# Reading a nanobody interface on a plasmid maintenance killer protein

A glutamate on a strand near the target's C-terminus draws hydrogen bonds from two loops of the starting nanobody. Around it lie a lysine-arginine pair, a patch of leucines and a loop bearing histidine and tyrosine. The target is a bacterial plasmid maintenance system killer protein. All structures and binding effects described here are computed predictions, not measurements.

Target sequence: MNIYTEDEALIELLEEGCTNDKRYKKLPKDVIKGYIKAYNHLRAATRIEDLFRVGSLHYERLKGNLKDLESVRCTGRWRLIFKSSAIDGSLIITEIELIEISNHYGD

Starting nanobody (VHH): QLQLVESGGGLVQAGGSLRLSCTASGSFHAMGWFRQGPGKEREFVAVITAETGSTYYVDSVKGRFTISRDNAKNTLYLQMNSLKSEDTAVYYCAAGQSIREDGYDYWGKGTRVTVSS

This is the structural model for those sequences.
């Protein structure tokens, strides 16, 4: 299973624990730690059901108009938004694209 | 100055096509289109992310509308094909730091699209 993003800020947070990107340079340290922990759970998953079983992740699909996207909790109200893909005819996750870390109430 | 300017609206017959454009003066993680029909609330139509070019659409426009971005021109496009009378609305360009519907901080003034049967 491959987790990817071309968003360098998300990569820098994983590799260095910080980034100068204006979206994330002021993130609290506990949110960054939560993001890394959530990322490691995504790495360990082989099927989408594995994410449902980790209660601390609070896995869900986004509601409403973005229901093709998925989220897991980093900490508090902060979520990692991503999209998972499987091979045609398979239930096994092949790729996860990381999209953003955001702190929002609305669906 | 951070401004969003839409263009390309007009009157078109059902089954026709229009291409909307939105020029932005800055770079944003999420850029998208919303619309507000007569007597309705504003609704999400489509979004594209700057960093990855990933696109997301409301179900009612999937397969008919295509969002795209020209990074060199800082311009967002919405190609609207197979238009229906239900697509009649003022279309707004929006930009922000999250793809969520409450993540858009900047809004254009809108461009009107009227689809006649």
């Amino acid at each position: 299973m491959n987790i990817y993003t071309e968003d360098e800020a998300l990569i820098e947070l994983l590799e260095e624990g910080c980034t100068n990107d204006k979206r994330y340079k002021k993130l609290p340290k506990d949110v960054i730690k939560g993001y890394i922990k959530a990322y490691n759970h995504l790495r360990a998953a082989t099927r989408i059901e594995d994410l449902f079983r980790v209660g601390s992740l609070h896995y869900e699909r986004l509601k409403g108009n973005l229901k093709d996207l998925e989220s897991v909790r980093c900490t508090g109200r902060w979520r990692l938004i991503f999209k998972s893909s499987a091979i045609d005819g398979s239930l096994i996750i092949t790729e996860i694209e990381l999209i953003e870390i955001s702190n929002h109430y609305g669906d | 100055q951070l401004q969003l300017v839409e263009s390309g609206g007009g009157l078109v017959q059902a089954g026709g096509s229009l291409r909307l454009s939105c020029t932005a003066s800055g770079s944003f993680h999420a850029m998208g289109w919303f619309r507000q029909g007569p007597g309705k609330e504003r609704e999400f139509v489509a979004v594209i992310t700057a960093e990855t070019g990933s696109t997301y659409y409301v179900d009612s426009v999937k397969g008919r509308f295509t969002i795209s971005r020209d990074n060199a021109k800082n311009t967002l496009y919405l190609q609207m094909n197979s238009l229906k009378s239900e697509d009649t609305a003022v279309y707004y360009c929006a930009a922000g730091q999250s793809i969520r519907e409450d993540g858009y901080d900047y809004w254009g003034k809108g461009t009107r699209v009227t689809v006649s049967s």

Numbering runs sequentially along each chain, without an antibody scheme. Every substitution is in the binder, and each variant is compared with the parent sequence, meaning the best design up to that point.

## Gln97Asp

Gln97Asp leaves predicted affinity about the same. The glutamine only grazes target Lys22, Arg23 and Glu100, whereas the aspartate rests against Arg23 without forming a salt bridge. Meanwhile, binder Phe44 loses its packing with target Leu66, and binder Glu51 with target Arg23, so gains and losses may cancel. The parent sequence stays.

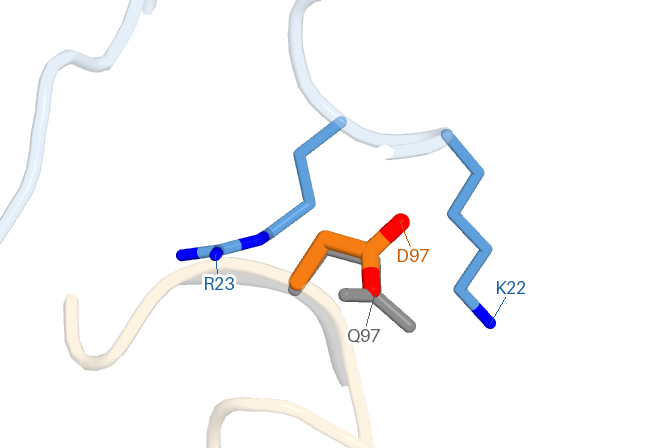
Gln97Asp near target Lys22 and Arg23, with the old side chain gray, the new one orange and target residues blue. Only one of the repeated predictions is pictured each time, with dashes for its possible hydrogen bonds; the text counts only contacts that most of the models share.

## Glu101Thr

With Glu101Thr, predicted affinity is far lower. The glutamate has no stable contact with the target, yet the threonine variant cannot be placed reliably and is dropped. The contacts do not explain this, though the glutamate might help shape its own loop.

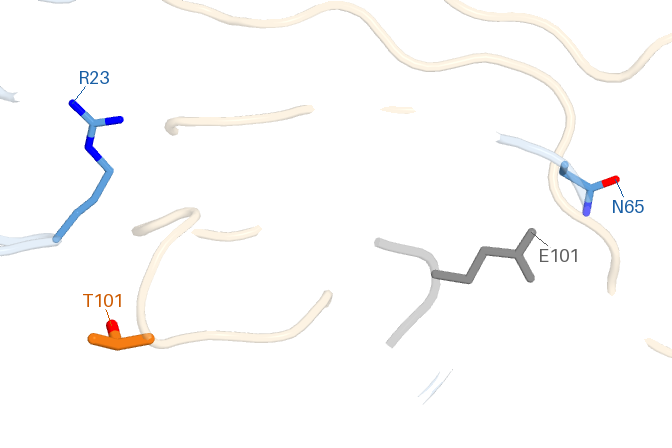
Glu101Thr overlaid on the parent's pose, with target Arg23 and Asn65.

## Arg100Met

Arg100Met is level with the parent sequence by the score and is not kept. The arginine hydrogen-bonds to target Ser102 and leans on His104, but sits near the like charge of target Arg79. Methionine instead touches target Leu62 and Ile81, while binder Ser98 picks up a bond to Ser102 and binder Gln97 meets target Arg23. This looks like an even trade.

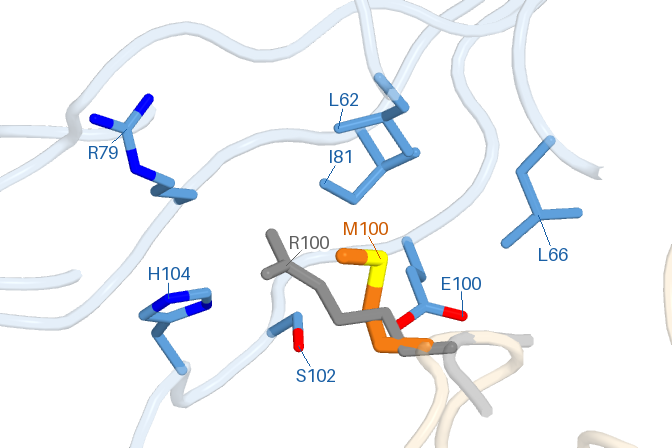
Arg100Met among target Leu62, Arg79, Ile81, Ser102 and His104.

## Ile99Asn

Predicted affinity is much lower for Ile99Asn, which is discarded. The isoleucine lies against target Leu69 while its backbone hydrogen-bonds to target Glu100; with asparagine, no dependable binding mode emerges. The side chains are similar in size, suggesting that a polar amide is a poor replacement for hydrocarbon beside the leucine.

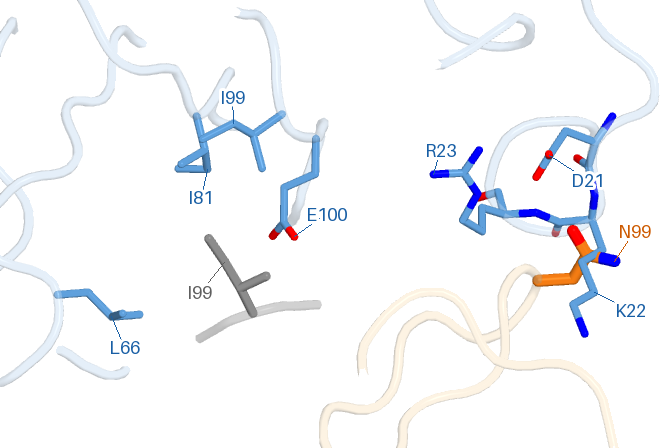
Ile99Asn overlaid on the parent's pose, with target Leu66, Ile81, Ile99 and Glu100.

## Asp102Ser

The Asp102Ser variant is far inferior by the score and is set aside. The aspartate sits against target His104, and the serine version has no well-defined position on the target. One packing contact hardly explains so large a loss, so the carboxylate may also support the loop's conformation.

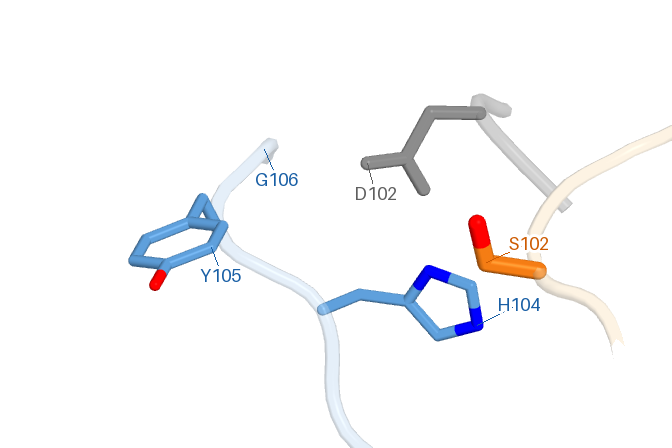
Asp102Ser overlaid on the parent's pose, with target His104, Tyr105 and Gly106.

## Arg100His

Arg100His gives higher predicted affinity and enters the parent sequence. Histidine gives up arginine's bond to target Ser102 but escapes the positive charge of target Arg79. It nestles against target His104 and Tyr105, hydrogen-bonds to the His104 backbone and uses its own backbone to bond with Tyr105. A compact ring that can both pack and hydrogen-bond seems well matched to this aromatic loop.

Other contacts shift too. The backbone of binder Ser27 bonds to target Lys22, and binder Gln97 meets target Arg23. Against that, binder Glu51 nears the like-charged target Asp21, and binder His29 and Phe44 lose packing with target Glu100 and Leu66, respectively.

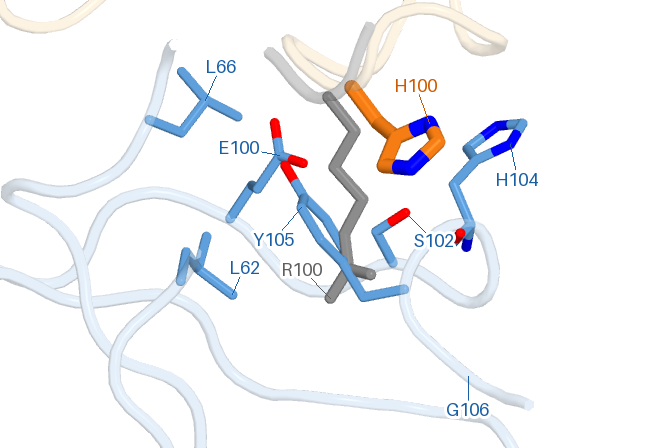
Arg100His beside target Ser102, His104 and Tyr105.

## Ser98Lys

Ser98Lys makes predicted affinity far lower and is not retained. In the parent sequence, the serine hydrogen-bonds to target Glu100 and Ser102 and touches His104. The lysine variant yields no trustworthy complex. Although a positive charge near a glutamate sounds attractive, a long side chain probably cannot reproduce the hydroxyl's close-range geometry.

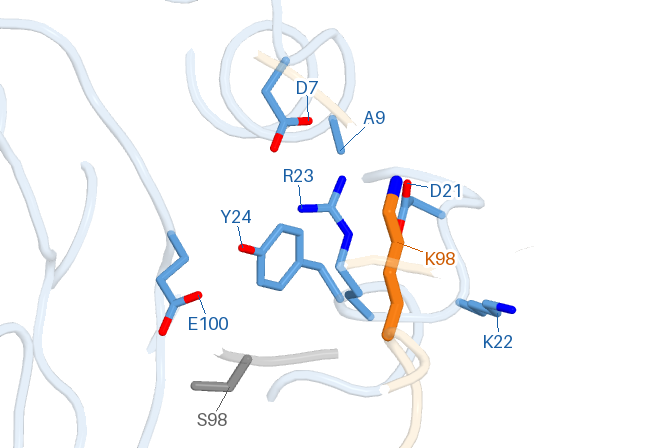
Ser98Lys overlaid on the parent's pose, with target Asp21, Arg23, Tyr24 and Glu100.

## Ile99Glu

By the score, Ile99Glu is far inferior, so isoleucine stays. It now rests on target Leu66, still with its backbone bond to target Glu100, whereas the glutamate variant's placement is uncertain. A carboxylate is costly to bury against leucine and could also repel Glu100.

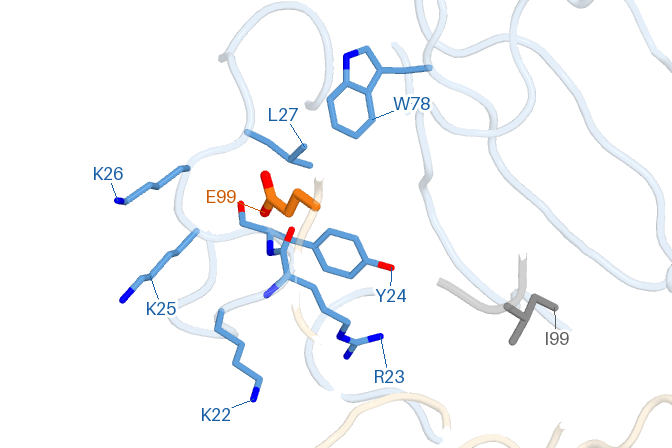
Ile99Glu overlaid on the parent's pose, with target Lys22, Arg23, Lys25 and Trp78.

## Gln97Asp

Made in the parent sequence containing His100, Gln97Asp has higher predicted affinity and is carried forward. Glutamine only packs against target Arg23; aspartate keeps that contact and adds a salt bridge to target Lys22. An acid suits this basic pair, although the new bridge need not be the cause of the gain. The same substitution was neutral earlier, which shows that its effect depends on the surrounding sequence.

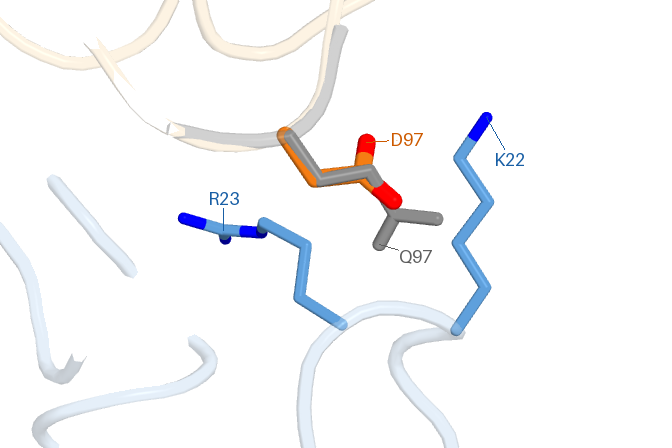
Gln97Asp beside target Lys22 and Arg23.

## Tyr56Val

Tyr56Val is superior by the score and joins the parent sequence. Both side chains contact target Leu66 and Leu69, so the partners alone do not explain the gain. A small, wholly nonpolar side chain may fit this leucine patch more easily than a bulky phenol.

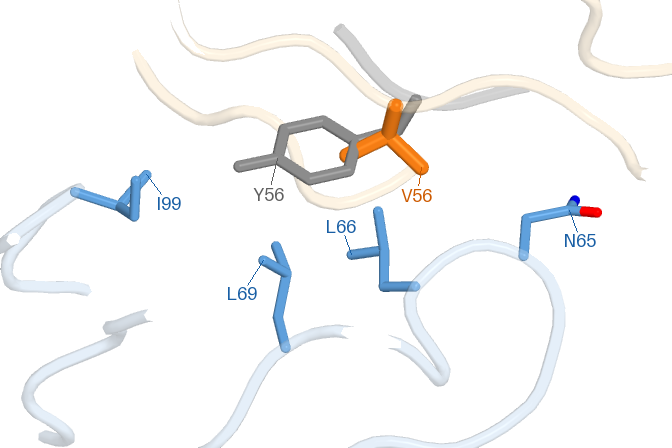
Tyr56Val with target Asn65, Leu66, Leu69 and Ile99.

## Asp97Asn

Predicted affinity is essentially unchanged by Asp97Asn, and aspartate remains. The amide keeps the packing against target Arg23 but loses the salt bridge to Lys22. Elsewhere, binder Lys62 is no longer close to the like charge of target Lys67. Either that relief compensates, or the bridge matters less than having a short polar side chain here.

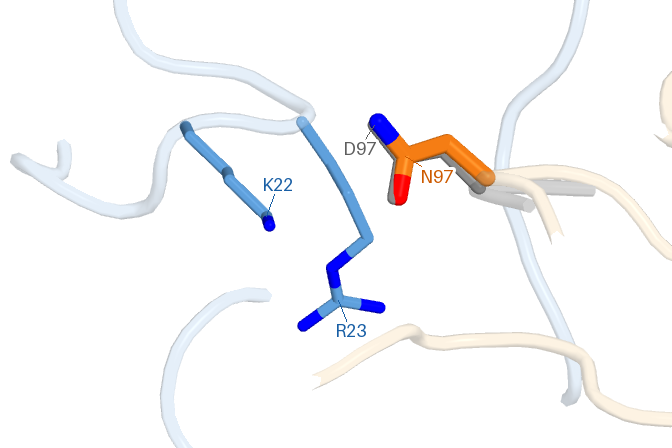
Asp97Asn next to target Lys22 and Arg23.

## His100Leu

His100Leu has lower predicted affinity and is not adopted. Leucine preserves the packing with target His104 and Tyr105 but loses the hydrogen bonds to them.

Elsewhere, the backbone of binder Thr55 bonds to target Lys83, binder Asp102 touches target His104, binder Ile99 moves from target Leu66 to Leu69, and binder Lys62 parts from target Lys67. These changes do not make up the difference, suggesting that histidine's polar contacts matter beyond its bulk.

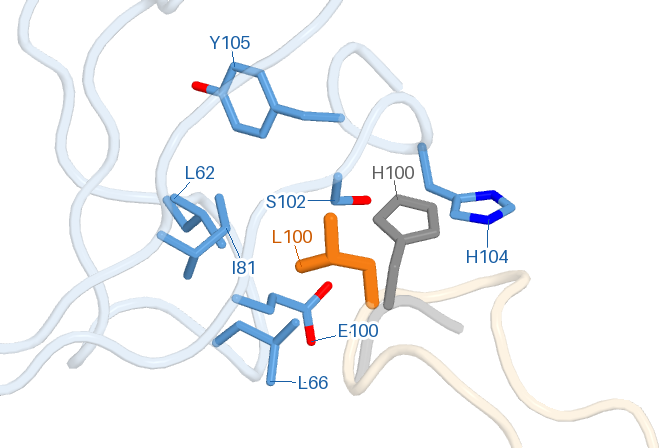
His100Leu near target Ser102, His104 and Tyr105.

## Ser98Pro

Ser98Pro is far inferior by the score, and serine is retained. The serine hydrogen-bonds to target Glu100, while the proline variant finds no convincing arrangement on the target. Proline removes the hydroxyl and restricts the backbone, and either change could disrupt this stretch of the loop.

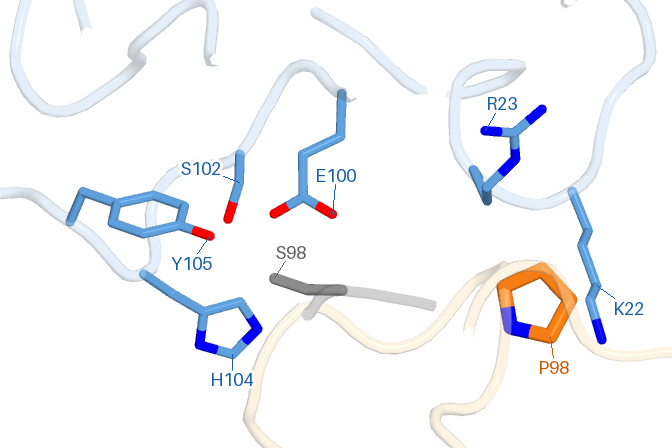
Ser98Pro overlaid on the parent's pose, with target Glu100, Ser102 and His104.

## Ile99Val

For Ile99Val, predicted affinity is far lower, leaving the parent sequence as it is. Isoleucine provides packing against target Leu66 and a backbone bond to target Glu100, but the valine complex cannot be modelled with confidence. Valine is also nonpolar and branched, just one carbon smaller. Together with the asparagine and glutamate results, this suggests that the position needs isoleucine's reach and shape as well as its hydrophobicity.

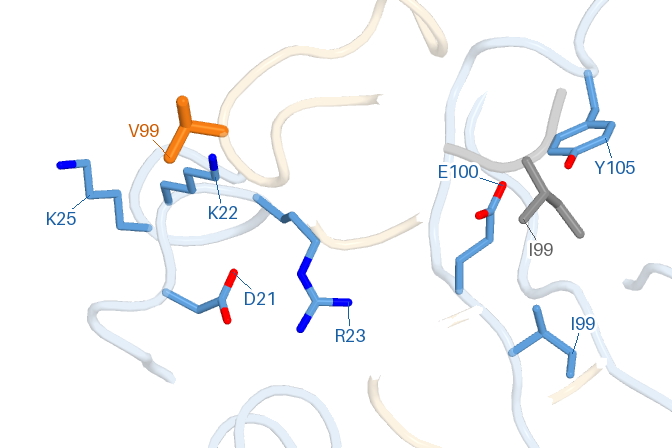
Ile99Val overlaid on the parent's pose, with target Arg23, Ile99, Glu100 and Tyr105.

## Phe28Glu

Phe28Glu brings higher predicted affinity and becomes part of the parent sequence. Phenylalanine merely brushes target Lys22, whereas glutamate forms a salt bridge with it. Binder Asp97 loses its packing against target Arg23. The likely benefit is the exchange of an underused hydrophobic ring for a charge that complements this basic loop.

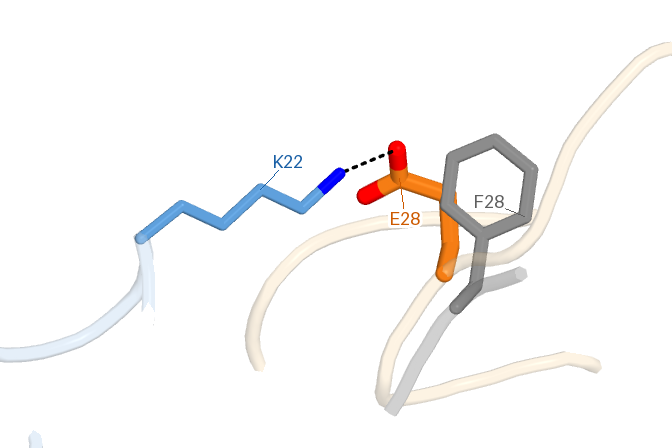
Phe28Glu beside target Lys22.

## Ser98Arg

The Ser98Arg variant is inferior by the score and is not kept. Serine bonds to target Glu100 and touches His104. Arginine instead bonds to the backbones of target Arg23 and Ile101 and lies along Tyr24, Glu100, Ser102 and His104.

Binder Thr52 gains a bond to target Glu97, binder Asp97 regains its contacts with target Lys22 and Arg23, and like-charge pairings with target Asp21 and Lys67 disappear. Binder Glu51, however, loses packing against Arg23. A richer set of contacts is thus no guarantee of a better prediction. As with lysine and proline, the missing hydroxyl bond to Glu100 is a plausible cause.

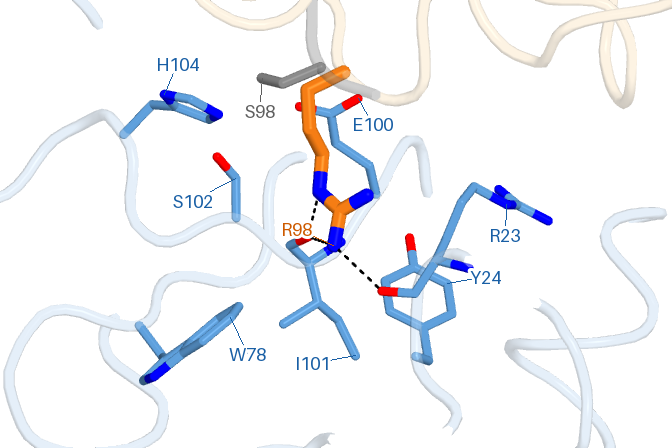
Ser98Arg among target Arg23, Tyr24, Glu100, Ile101 and His104.

## The resulting design

The best design combines Phe28Glu, Tyr56Val, Gln97Asp and Arg100His. Its predicted affinity is far higher than that of the starting nanobody, and its interface is modelled with confidence.

Final sequence: QLQLVESGGGLVQAGGSLRLSCTASGSEHAMGWFRQGPGKEREFVAVITAETGSTVYVDSVKGRFTISRDNAKNTLYLQMNSLKSEDTAVYYCAAGDSIHEDGYDYWGKGTRVTVSS

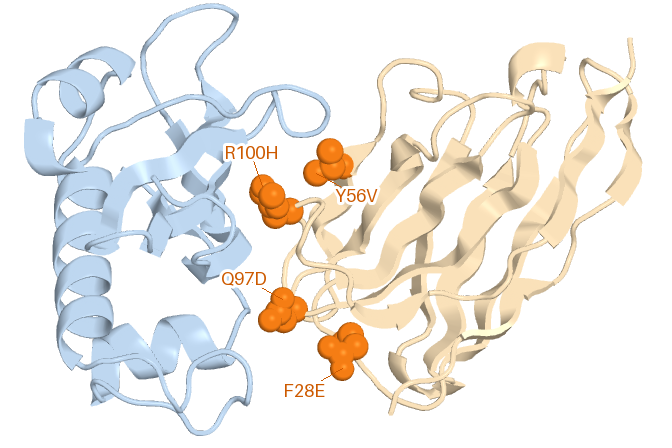
The whole final complex, with the target pale blue, the binder pale orange and side chains that differ from the start as orange spheres.

## What this target wants from a binder

The predictions favor an interface built around binder positions 98 to 100. Ser98 offers a small hydroxyl to target Glu100, and Ile99 bonds to the same glutamate through its backbone while reaching the leucine patch. His100 supplies both packing and hydrogen bonds at target His104 and Tyr105.

Around that core, they favor an acid at binder position 28 facing target Lys22, a compact hydrophobic residue at 56 against target Leu66, and aspartate or asparagine at 97. Binder Glu51, Asp59 and Lys62 form modelled salt bridges with target Arg23, Lys67 and Asp68, respectively, and binder His29 bonds to target Arg23 and Glu100, but no variant tests their importance.

The predictions argue against long basic side chains or proline at binder position 98, smaller or polar residues at 99, and exchanging His100 for a purely nonpolar side chain. They also favor keeping binder Glu101 and Asp102, where the replacements tried are very costly despite how little these residues touch the target.